Editing a minibinder against an HTH cro/C1-type domain-containing protein

The target is an HTH cro/C1-type domain-containing protein from Actinomycetota, or possibly one domain of it.

Target sequence: MTDAHEAPTAIDQIGPRLRDERIRAGISQRELARRLGLSPSLISQLESGQSKPSVGTLYAIVTELGVSLDRVIRGDDGPGARAPVSHSPARSPLVHPADRHTIELDSGVRWEELTATTEQDVDFLLATYEVGGASTPDQTLMRHHGREYGYVISGRLGIQIGFDEYLLETGDSIAFDSTAPHRLFNRGDVPVRAVWFVAGRDGDGRRAAPSPHG

Starting binder sequence: MSEEEEEEELTEEELKEYEKEIEEEEKEIDEEEEDSEEKDLMYRLIQTIKQLLEYYKEYSKKDKPPGHFKKRLKKLMRQLKKYRRYLRRRR

All structures and binding effects described here are inferred by computation, not observed in experiments.

The first mutant makes the edits Y55W and R72L to the starting binder, our initial parent sequence. Binder Tyr55 rests against target Gly162, Phe163, Ala180 and Pro181, and binder Arg72 also touches Phe163. Following these edits, the binder is predicted to bind less tightly. The tryptophan keeps only Phe163 and Pro181, the leucine merely grazes target Gln160, and binder His68 loses its hydrogen bond to target Asp164. The larger ring may fit poorly, though either edit could be responsible.

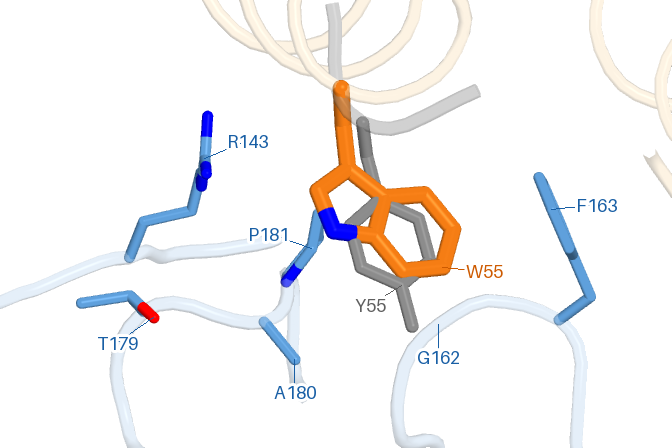
Y55W near target Gly162, Phe163, Ala180 and Pro181, with the old side chain gray, the new one orange and target residues blue. These views use one predicted model apiece and draw its polar contacts as dashes; the discussion ignores those that don't recur across predictions.

The next mutant combines R44F and R72K. Binder Arg44, in helix 3, touches target Pro137 and Thr140, while Arg72, in helix 4, touches target Phe163. Bottom line on this pair: improved predicted binding. The phenylalanine keeps the old partners and adds target Leu38 and Leu42, the lysine stays on Phe163, and binder Glu54 gains a salt bridge to target Arg143. An aromatic ring plausibly suits those leucines better than a charged group, but neither edit is tested alone. Both enter the parent sequence.

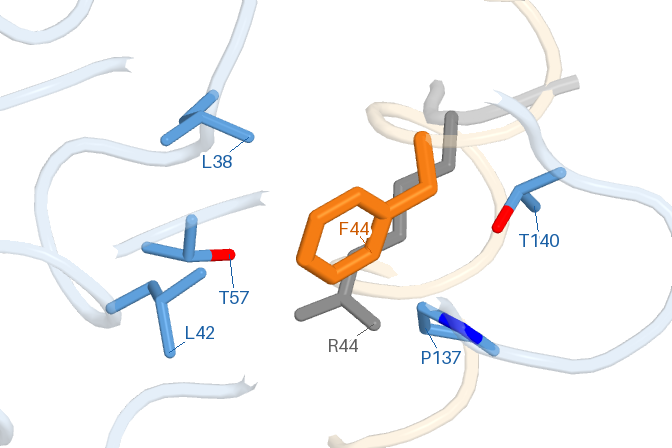
R44F with target Leu38, Leu42, Pro137 and Thr140.

Now consider Y43H and D63V. Binder Tyr43 lies along target Gly37, Leu38 and Ser39, whereas Asp63 sits in a binder loop without a lasting target contact. Relative to the parent sequence, the pair is likely very detrimental to binding. The histidine only brushes Gly37, and the valine finds no steady partner. A smaller, more polar ring probably cannot cover this target loop.

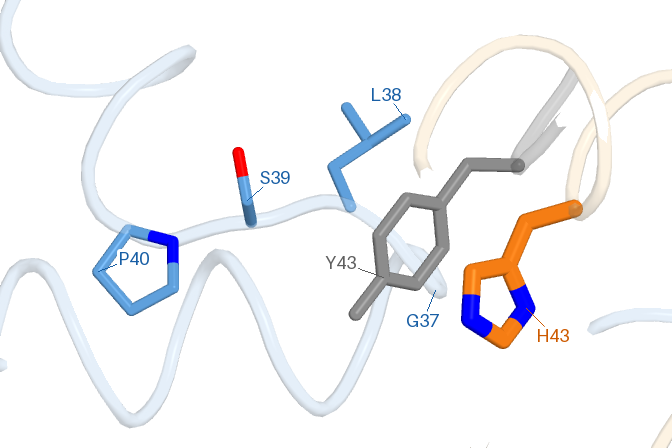
Y43H beside target Gly37, Leu38 and Ser39.

Q47N and Q79L replace two binder glutamines: Gln47 touches target Gly37, and Gln79 hydrogen-bonds to target Gln139. With these edits, the binder is expected to bind more tightly. The asparagine still touches Gly37 and now hydrogen-bonds to the backbone of target Leu36 and Gly37, while the leucine trades the bond to Gln139 for packing. The shorter amide may sit at a better distance from the backbone, although the two contributions cannot be separated. Both edits join R44F and R72K in the parent sequence.

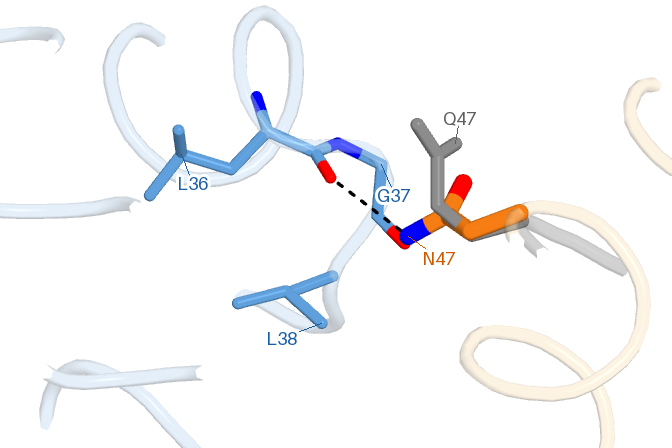
Q47N beside target Leu36, Gly37 and Leu38.

T48S and Q51L both fall in helix 3. Binder Thr48 touches target Thr140 and Leu141, hydrogen-bonding to the latter's backbone, and binder Gln51 lies against target Met142, Arg143 and Pro181. The bottom line is poorer predicted binding. Both new residues keep these contacts, so the cause is unclear. Elsewhere, some contacts form, while binder Leu52 leaves target Gly162 and binder Leu73 leaves target Phe163.

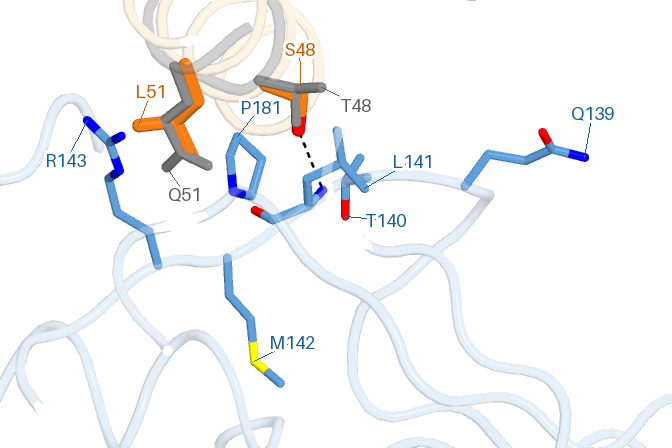
T48S and Q51L with target Thr140, Leu141, Met142, Arg143 and Pro181.

E8N and K27E alter binder Glu8, in a loop, and Lys27, in helix 2, neither of which steadily touches the target. The pair is predicted to be detrimental to binding. The new residues also lack steady contacts, yet the interface shifts, and the bond from binder His68 to target Asp164 is among the losses. An indirect effect of charge or conformation is possible, but no direct contact explains the result.

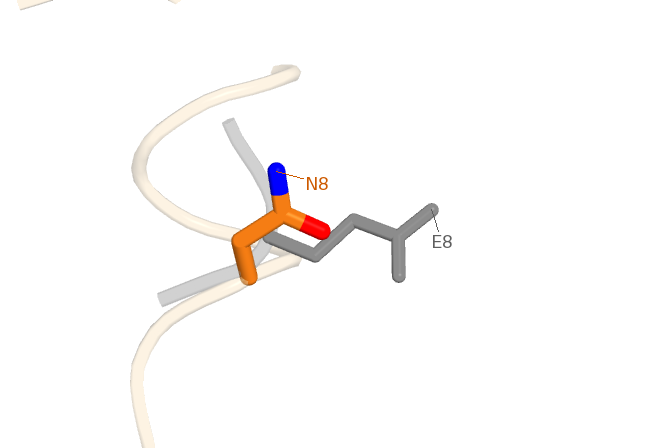
E8N, with no target residue close enough to be drawn.

Take E26K with N47S. Binder Glu26 grazes target Gly37, and binder Asn47 bonds to the backbone of target Leu36 and Gly37. Following these edits, the binder is modelled to hold the target less tightly. Neither new residue keeps a steady contact. Serine is probably too short to reach the backbone, which, together with the earlier glutamine, suggests that length matters at position 47. The charge reversal may also contribute.

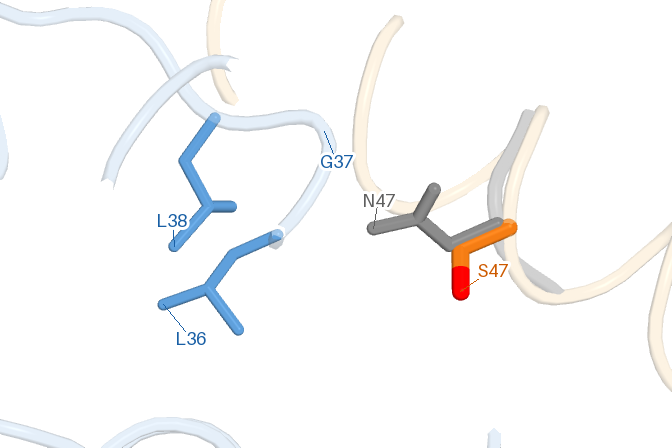
N47S beside target Leu36, Gly37 and Leu38.

Another mutant carries L52N and L73I. Binder Leu52 nestles among target Leu141, Gly162, Phe163 and Pro181, and binder Leu73 meets Phe163. Bottom line on these edits: much poorer predicted binding. The isoleucine preserves its contact, but the asparagine retains only Phe163. A polar amide is costly to bury without hydrogen-bond partners, so it is probably ill suited to this hydrophobic patch.

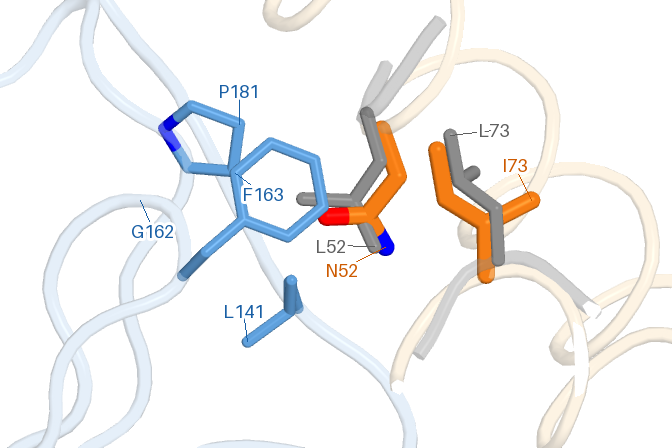
L52N and L73I with target Leu141, Gly162, Phe163 and Pro181.

D35H and Y56F change binder Asp35, a loop residue against target Ser41, and binder Tyr56, which leans on target Phe163. They are expected to be strongly detrimental to binding. The histidine adds a hydrogen bond to Ser41, but the new phenylalanine has no steady partner, and binder Asn47 loses its bond to target Gly37. The added bond apparently cannot offset the losses elsewhere.

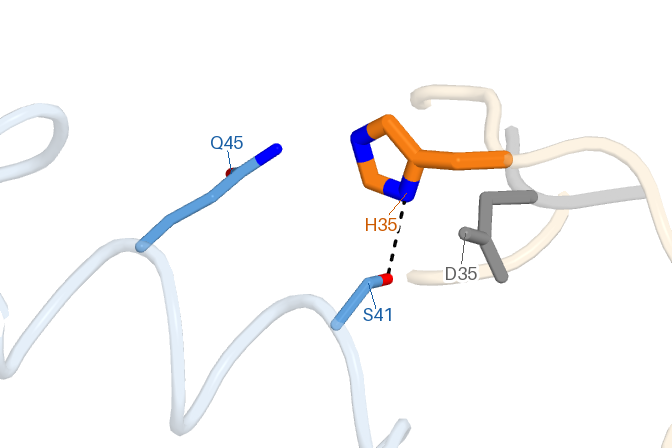
D35H near target Ser41 and Gln45.

Next come D35Q and L79H. Binder Asp35 touches target Ser41, and binder Leu79 rests on target Gln139. After these edits, the binder is predicted to bind less tightly. The glutamine stays on Ser41, the histidine hydrogen-bonds to Gln139, and binder Asn47 loses its packing against target Gly37. Nonpolar packing may serve position 79 better than a hydrogen bond, which must compete with water.

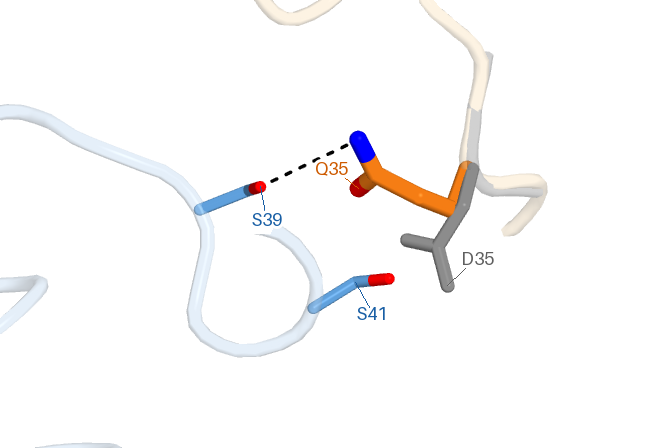
D35Q near target Ser39 and Ser41.

L52I and Y55F edit neighbours on helix 3. Binder Leu52 and Tyr55 share target Gly162, Phe163 and Pro181, and also reach target Leu141 and Ala180, respectively. The computed bottom line is poorer binding. The isoleucine keeps only Leu141, and the new phenylalanine loses Phe163, as does binder Leu73. Since both replacements are hydrophobic, this patch seems to demand a particular shape as well.

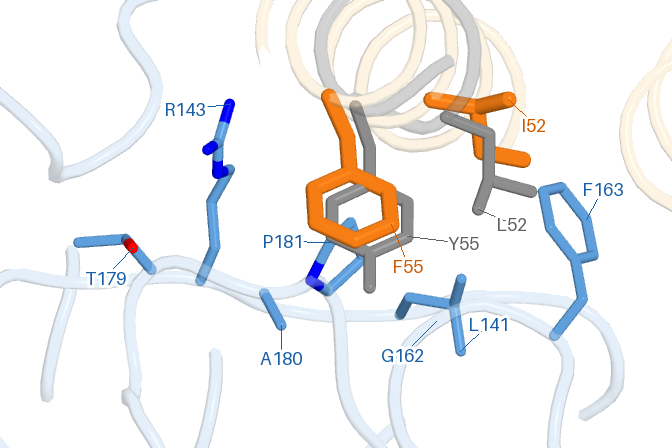
L52I and Y55F with target Leu141, Gly162, Phe163, Ala180 and Pro181.

H68K and F69Q lie in helix 4, where binder His68 hydrogen-bonds to target Asp164 and binder Phe69 touches target Phe163. Compared with the parent sequence, they are predicted to harm binding. The lysine makes no lasting contact, despite a charge opposite to that of Asp164, while the glutamine remains on Phe163. Losing the hydrogen bond, the aromatic pairing or both could account for this.

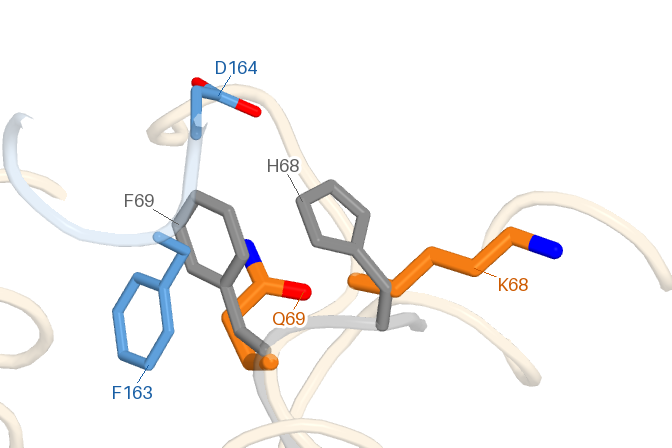
H68K and F69Q beside target Phe163 and Asp164.

Now H68K is paired with E54D. In the current parent sequence, binder Glu54 only skims target Arg143, and binder His68 bonds to target Asp164. Following these edits, the binder is expected to bind less tightly. The new aspartate still skims Arg143, the lysine again finds no partner, and binder Leu52 and Lys72 stop packing against target Phe163. Suspicion falls on the shared H68K, though it is never tested alone.

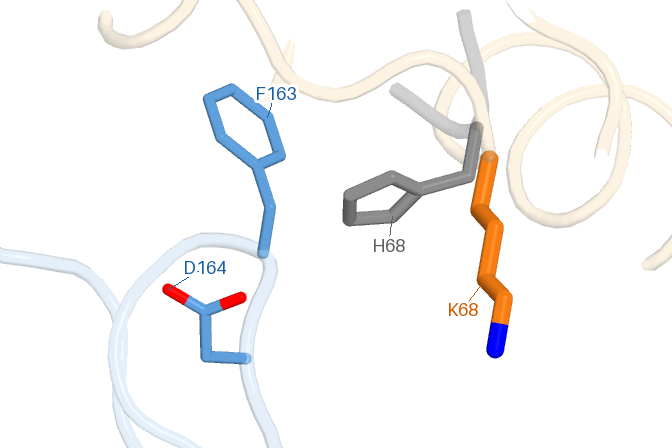
H68K beside target Phe163 and Asp164.

Consider D40F with L79H. Binder Asp40 hydrogen-bonds to target Ser39, and binder Leu79 lies against target Gln139. Bottom line on this mutant: far poorer predicted binding. It cannot be placed reliably on the target, so its contacts are unknown. Phenylalanine cannot make the aspartate's hydrogen bond and might crowd the target loop, but this is conjecture.

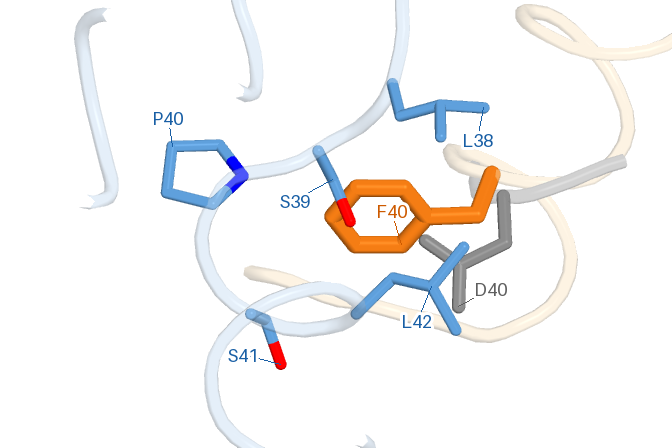
D40F laid onto the parent sequence's pose, near target Leu38, Ser39, Pro40, Ser41 and Leu42.

Y55E and L73R replace binder Tyr55, which covers target Gly162, Phe163, Ala180 and Pro181, and binder Leu73, which also meets Phe163. The edits are predicted to be highly detrimental to binding. Again, no trustworthy bound arrangement emerges. Both put charges against a nonpolar surface, where shedding their water would probably be costly.

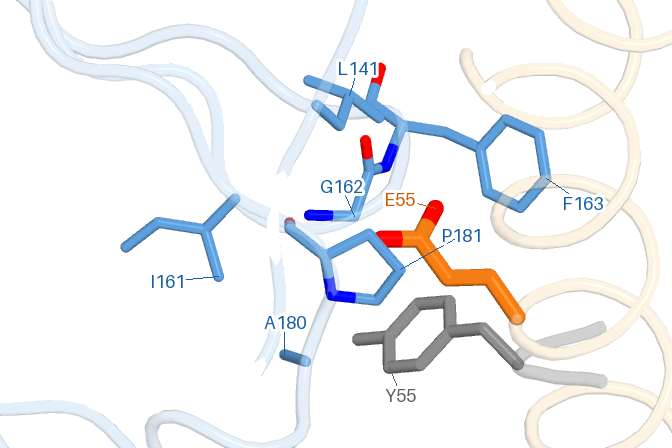
Y55E laid onto the parent sequence's pose, near target Gly162, Phe163, Ala180 and Pro181.

D35E and L76F enlarge binder Asp35, against target Ser41, and binder Leu76, which just reaches target Gln139. With these edits, the binder is computed to bind far less tightly. The glutamate keeps Ser41 and the phenylalanine settles on Gln139, but binder Leu52 and Tyr56 lose target Phe163 as binder Tyr59 and Pro66 come to touch it. The added bulk may shift how the helices sit.

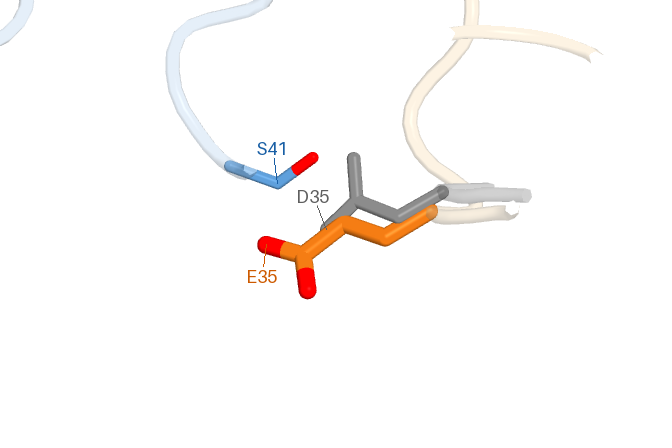
D35E beside target Ser41.

The best design overall carries R44F, Q47N, R72K and Q79L. It is predicted to bind far better than the starting binder, and its interface is modelled with confidence.

Final binder sequence: MSEEEEEEELTEEELKEYEKEIEEEEKEIDEEEEDSEEKDLMYFLINTIKQLLEYYKEYSKKDKPPGHFKKKLKKLMRLLKKYRRYLRRRR

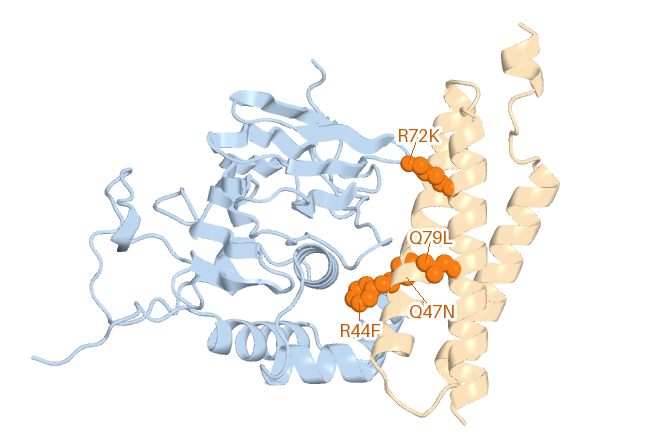
The final complex, with the target pale blue, the binder pale orange and the side chains changed by R44F, Q47N, R72K and Q79L as orange spheres.

Because the edits come in pairs, preferences at single positions remain inferences. The predictions favor a close hydrophobic fit around target Phe163, supplied by binder Leu52, Tyr55, Tyr56, Phe69 and Leu73, with binder Lys72 packing there and bonding to the backbone. They also favor aromatic rings at binder Tyr43 and Phe44, over the target stretch from Gly37 to Leu42, and a leucine at binder position 79 against target Gln139.

Among polar groups, the predictions favor precise reach: binder Asn47 to the backbone of target Leu36 and Gly37, binder Thr48 to that of target Leu141, binder Asp40 to target Ser39, and binder His68 to target Asp164. They favor keeping binder Asp35 and Gln51 too, for less evident reasons. They weigh against polar or charged replacements for the hydrophobic residues around target Phe163, reshaped side chains at binder positions 52 and 55, a smaller ring at 43, and extra bulk at 40 or 76.